The binder covers a mostly helical surface on a hemerythrin-like domain-containing protein from Candidatus Aeolococcus gillhamiae. The site combines hydrophobic and charged side chains with a loop at one edge, and the binder, a 68-residue miniprotein, lays two helices across it.

Target sequence: MTARSRPPAHLRTVQGLLAREHAEVRHHLDHLRAIADAAPSEEPLMLRNKLDAVLSFLHNGLLPHMDLEEQSLYAAVDRLAEGPHSGPAMVLDHGAIRALVADVDRVSSGLRGKQETAELQRLLFVLEAVARLHVDKEEELYRPALKRLPSEVRAEIAAQLRAHGVSHGHERWGFSDHPRP

Starting binder: MSIEELKKELRKEANRLHEAIDNFLTPAGLFIMKNGKNLTPEQIQELTDAARDVLEAFRRLRDVIFSL

Structure prediction before any mutation:
Amino acid sequence: MTARSRPPAHLRTVQGLLAREHAEVRHHLDHLRAIADAAPSEEPLMLRNKLDAVLSFLHNGLLPHMDLEEQSLYAAVDRLAEGPHSGPAMVLDHGAIRALVADVDRVSSGLRGKQETAELQRLLFVLEAVARLHVDKEEELYRPALKRLPSEVRAEIAAQLRAHGVSHGHERWGFSDHPRP
Amino acid sequence: MSIEELKKELRKEANRLHEAIDNFLTPAGLFIMKNGKNLTPEQIQELTDAARDVLEAFRRLRDVIFSL
Repeated sequence: MTARSRPPAHLRTVQGLLAREHAEVRHHLDHLRAIADAAPSEEPLMLRNKLDAVLSFLHNGLLPHMDLEEQSLYAAVDRLAEGPHSGPAMVLDHGAIRALVADVDRVSSGLRGKQETAELQRLLFVLEAVARLHVDKEEELYRPALKRLPSEVRAEIAAQLRAHGVSHGHERWGFSDHPRP
Repeated sequence: MSIEELKKELRKEANRLHEAIDNFLTPAGLFIMKNGKNLTPEQIQELTDAARDVLEAFRRLRDVIFSL
């Protein structure tokens, strides 16, 4: 195996790092939607087993990603990149997503029969839609603004994104540390 | 108004449109969150698909504006 002296060009920039994380989020949202579509035909135990990867993504990938954005990204773009000053709206989106994740946790832990399965299916449809709408806003509206940040600010955010996502794969990214460094 | 001033104004208006899109889409997401039990999966999907189409069109427009 050849030594890696430099990541691919698209992973050396803050824009590319964010795009990779959002691609991971979208990938997992696709899986979440597929589980929701199949839920009425699944036994509750089998459904719970399929949810394990989704729940890990939510708690170890998505929620920490949202924390990083609130701590570092939105304020920087709004103040320093001639951005749209939409940070508060993005934080409200995050609040909705957190509430939905908490509801998914609650229902999935008590999953026993068809009533709980139907409630879970509805929650997963809603969570997927709300999260996808939010990620689509970030990708189309916020990520292009990152190039207008001062270079030292871009480097700081890129370093935080690298520390959060240590590789190209979601298995290595989201599953080693729920609290971030 | 000079060409450079026009480019600056066009970029400013693109940011205003961005803000308007956010001001619509966040309440739409909250509507889905709070009213989801009364919506079919198809209604939810139709809203999110249409919203994605708007966002993709705006991104293309913004890319053009910022390349001028």

All structures and binding changes here are computational predictions, with no laboratory measurement behind them. Each design is compared with the parent sequence, the best one so far, and its mutations are carried forward only if it does better. Mutations are always in the binder.

## Design 1: D22L

D22, on the binder's first helix, hydrogen bonds to target S86 and forms a salt bridge with K137. Leucine here is predicted to diminish binding. The model no longer places the binder with confidence, probably because a hydrocarbon side chain can satisfy neither polar partner.

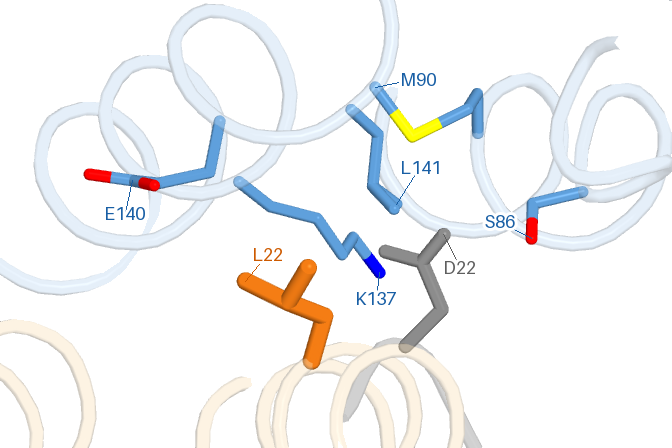
D22L with target S86, M90, K137, E140 and L141; close-ups show the old side chain in gray, the new one in orange and target residues in blue. Here and below, any dashes link polar atoms that lie close in one sampled model; the description keeps to bonds found in a majority of the models.

## Design 2: A51R

A51, on the second helix, only grazes target L133. The mutation is expected to hurt, and it leaves the binding mode uncertain. A long, charged arginine may not fit beside that leucine, with the target's positive K137 also nearby.

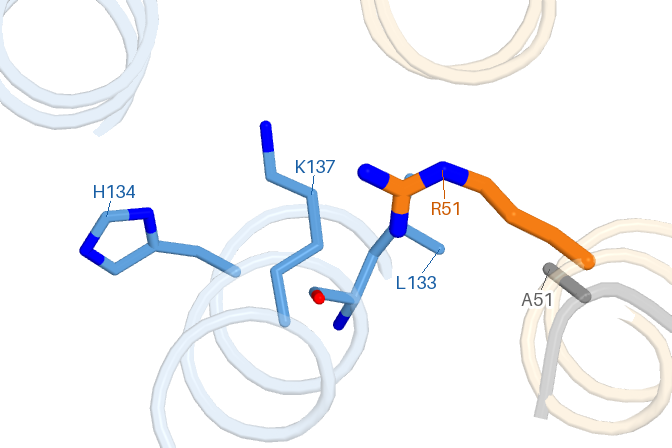
A51R laid onto the parent's pose, with target L133, H134 and K137.

## Design 3: E56K

E56 sits on the second helix, just within reach of target E140. Reversing its charge is predicted to improve binding, and K56 enters the parent sequence. The lysine rests against E140, while binder R62 gains a hydrogen bond to that residue's backbone. Turning repulsion into attraction likely outweighs a closer approach between binder R59 and target R143.

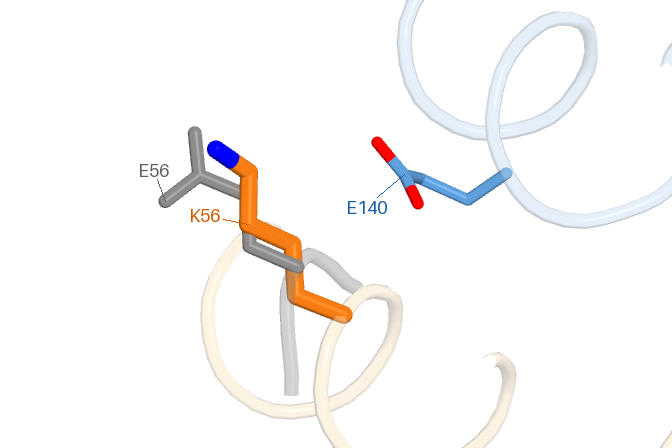
E56K with target E140.

## Design 4: T48V

T48, also on the second helix, lies against target A129. Valine is expected to help and is kept. It contacts both A129 and R132, and binder N15 and D22 add contacts with target E82 and K137, respectively. Valine has threonine's shape with a methyl in place of the hydroxyl, which plausibly suits a nonpolar neighbor like alanine.

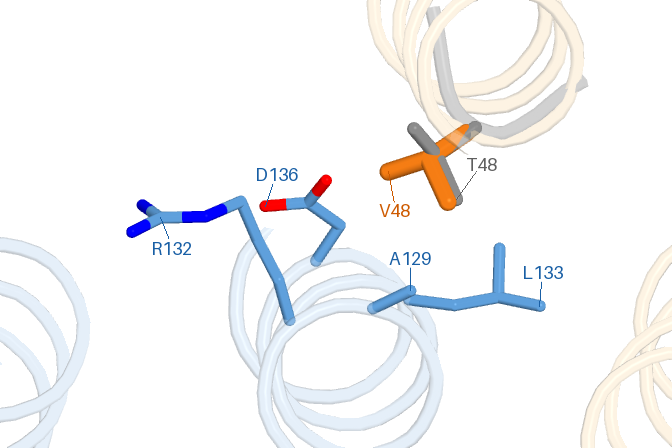
T48V with target A129, R132, L133 and D136.

## Design 5: L55K

L55 nestles among target D136, K137, E140 and L141. Lysine is predicted to impair binding severely, and no reliable pose emerges. Despite the acidic neighbors, this spot seems to need nonpolar bulk against L141 and the carbon portions of the charged side chains.

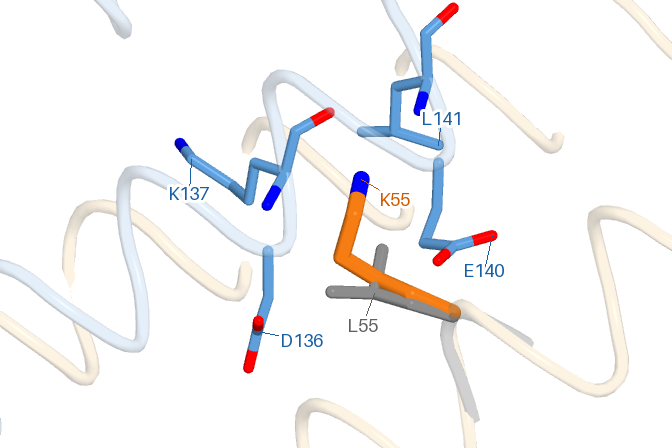
L55K laid onto the parent's pose, with target D136, K137, E140 and L141.

## Design 6: H18Y/R52K

On the first helix, H18 touches target P84, L141 and Y142. On the second, R52 forms a salt bridge with target D136, close to R132. Together the mutations are expected to hurt a great deal. Y18 retains only L141, K52 touches D136 without the salt bridge, and binder N15 and E19 lose packing against the target loop. A larger ring may push that loop away, but either mutation could be responsible.

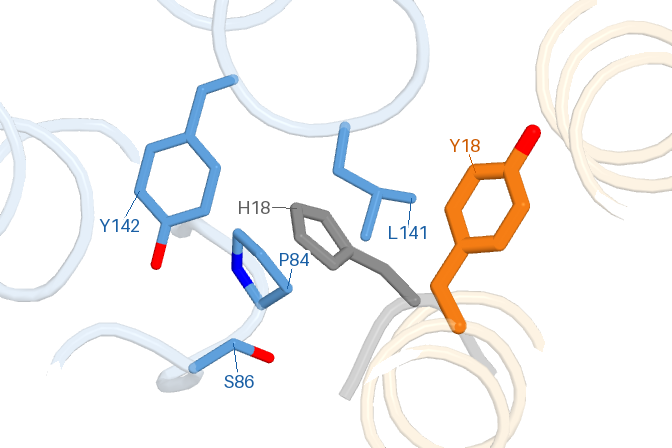
H18Y with target P84, S86, L141 and Y142.

## Design 7: H18S/R59K

This pair changes H18, with its contacts to target P84, L141 and Y142, along with R59 on the second helix. R59 forms a salt bridge with target E140, hydrogen bonds to the backbone of E139 and leans on P144. The design is predicted to diminish binding sharply. S18 scarcely reaches P84 and L141, K59 keeps only packing against E140, and binder D22 loses a hydrogen bond to Y142. Both sites give up contacts, so the cost cannot be assigned to one.

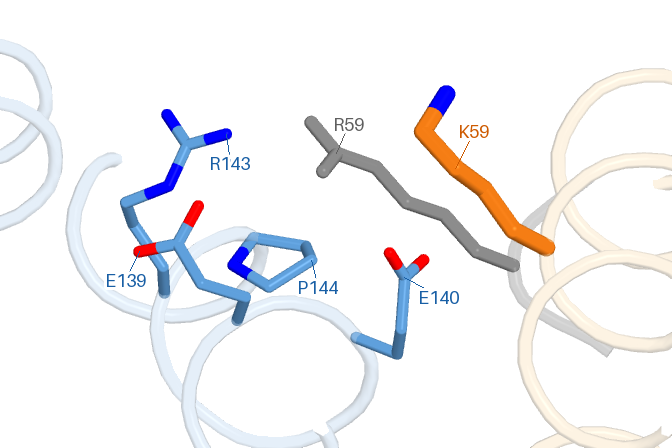
R59K with target E139, E140, R143 and P144.

## Design 8: L55G

Glycine removes the side chain that L55 sets among target D136, K137, E140 and L141. This is predicted to impair binding greatly, again without a dependable pose. Glycine would leave a hollow and may loosen the helix. Taken with L55K, the result suggests that this position needs a substantial hydrophobic side chain.

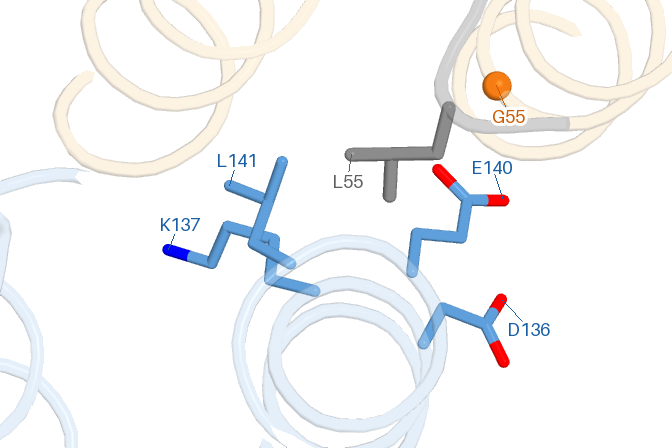
L55G with target D136, K137, E140 and L141.

## Design 9: N15R

N15, on the first helix, lies against target E82 and G83 and hydrogen bonds to the E82 backbone. Arginine is expected to hurt. It makes a salt bridge with E82 but loses the backbone bond and G83, while the binder's K56 loses a salt bridge to target E140. A long, positive side chain may sit poorly between the loop and target R148.

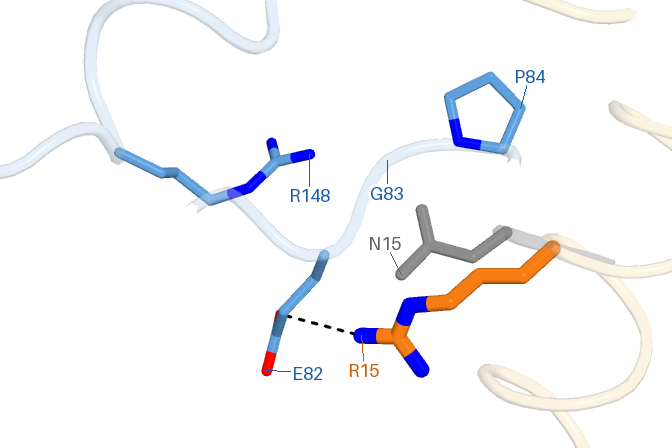
N15R with target E82, G83, P84 and R148.

## Design 10: P41A

P41, early in the second helix, rests on target F125. Alanine is predicted to leave binding essentially unchanged, so proline stays. A41 gives up F125 and merely brushes target R33, suggesting that this peripheral contact contributes little.

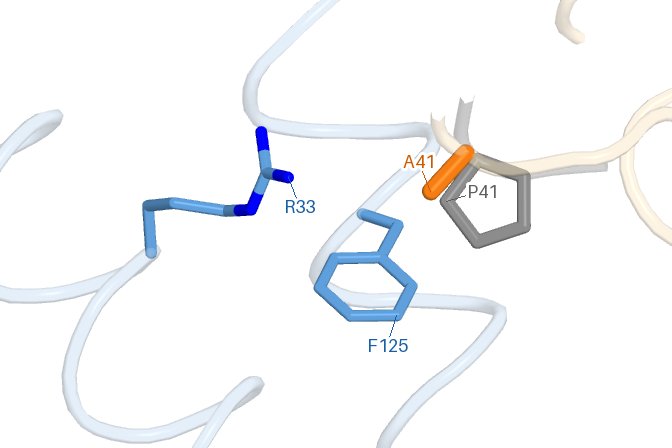
P41A with target R33 and F125.

## Design 11: R59K/R62Y

R59 engages target E139, E140 and P144, while R62, a turn further along, hydrogen bonds to the backbone of E140 and L141. Replacing both is predicted to diminish binding substantially. K59 again only lies against E140, Y62 trades the backbone bonds for a hydrogen bond to target R148, and the salt bridge from binder K56 disappears. Arginine's branched tip may bridge partners that lysine cannot, although R59K is never tested alone.

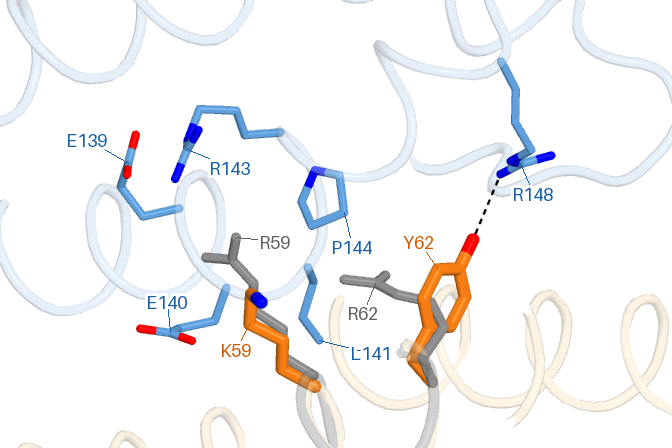
R59K/R62Y with target E139, E140, L141, R143, P144 and R148.

## Design 12: N15D

Aspartate puts a negative charge where N15 touches target G83 and hydrogen bonds to the E82 backbone. The mutation is predicted to boost binding and joins the parent sequence. D15 lies against G83 and P84 and forms a salt bridge with target R148. A short acid apparently stays close to the loop while complementing that arginine, consistent with the opposite outcome for N15R.

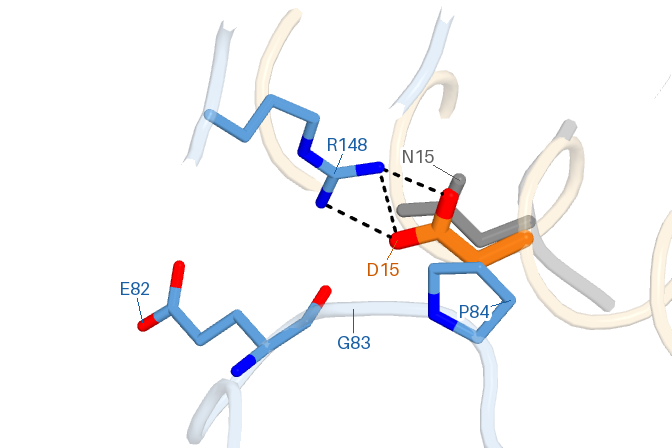
N15D with target E82, G83, P84 and R148.

## Design 13: D15N/R62A

This design reverts D15, the partner of target R148, and truncates R62, which touches target P144 and bonds to the backbone of E140 and L141. It is expected neither to help nor to hurt, and the parent stands. N15 now hydrogen bonds to R148 and the backbone of E82 and G83, while A62 makes no lasting contact. The asparagine's new bonds may compensate, or R62 may matter less than its contacts imply.

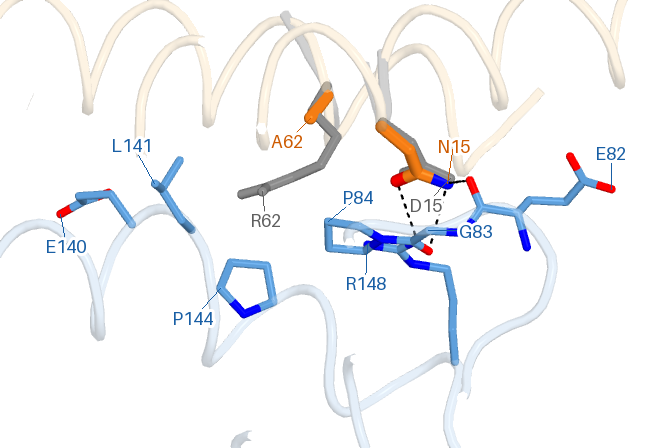
D15N/R62A with target E82, G83, P84, E140, L141, P144 and R148.

## Design 14: L25F

L25, on the first helix, sits against target L133 and K137. Phenylalanine is predicted to impair binding. It touches the same residues, and binder I21 gains target L141, but H18 loses target Y142 and D22 loses M90 and L141. The bulkier ring probably shifts the helix at its neighbors' expense.

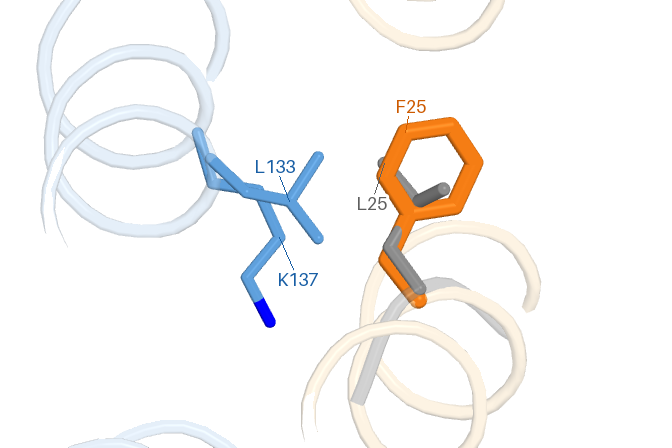
L25F with target L133 and K137.

## Design 15: G29L/L30Q

Further along the first helix, G29 has only marginal contact with target V130 and L133, as does L30 with A96. The pair is predicted to improve binding and is kept. L29 packs against target D93, V130 and H134, while Q30 only skims L92 and A96. Binder L39 and Q45 lose hydrogen bonds to target R122 and R33. Leucine plausibly fills space that glycine left empty, and glutamine may suit an exposed edge, but their effects are not separated.

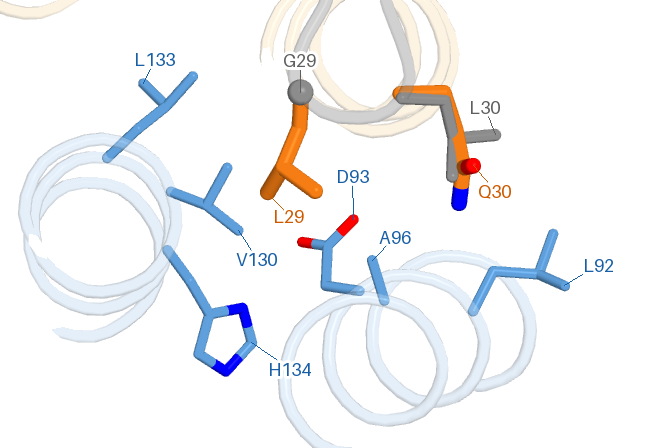
G29L/L30Q with target L92, D93, A96, V130, L133 and H134.

## What the target wants

The best design carries N15D/G29L/L30Q/T48V/E56K. It has a confidently modelled interface and is predicted to bind far better than the starting binder.

Final binder: MSIEELKKELRKEADRLHEAIDNFLTPALQFIMKNGKNLTPEQIQELVDAARDVLKAFRRLRDVIFSL

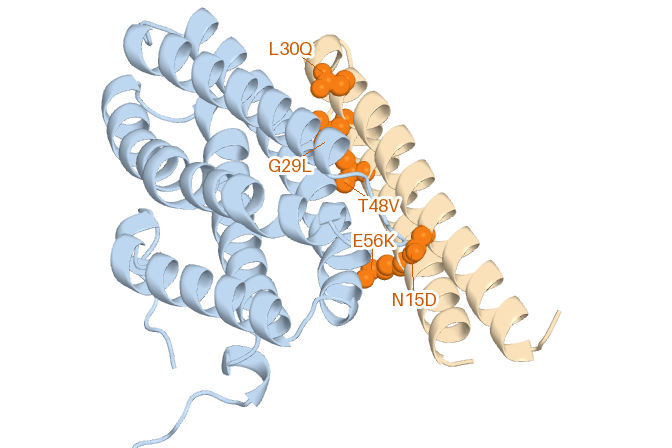
The final complex, with the target in pale blue, the binder in pale orange and side chains that differ from the start as orange spheres.

The predictions favor moderately sized aliphatic side chains through the middle of the interface: binder L55 against target L141, L25 against K137, and V48 on A129. L29 beside target V130 fits this pattern, though it is tested only with Q30. The binder's position 51 does better with alanine than with arginine.

Around that core, they favor complementary charges: binder D22 for target S86 and K137, D15 for R148, and K56 for E140. Binder H18, R52 and R59 are worth retaining, with the caveat that each is changed only in pairs. Position 41 tolerates alanine, as does 62 alongside D15N.

The predictions argue against lysine or glycine at binder position 55, leucine at 22, arginine at 15 or 51, and phenylalanine at 25. A new contact appears to be worth little if it disturbs those around it.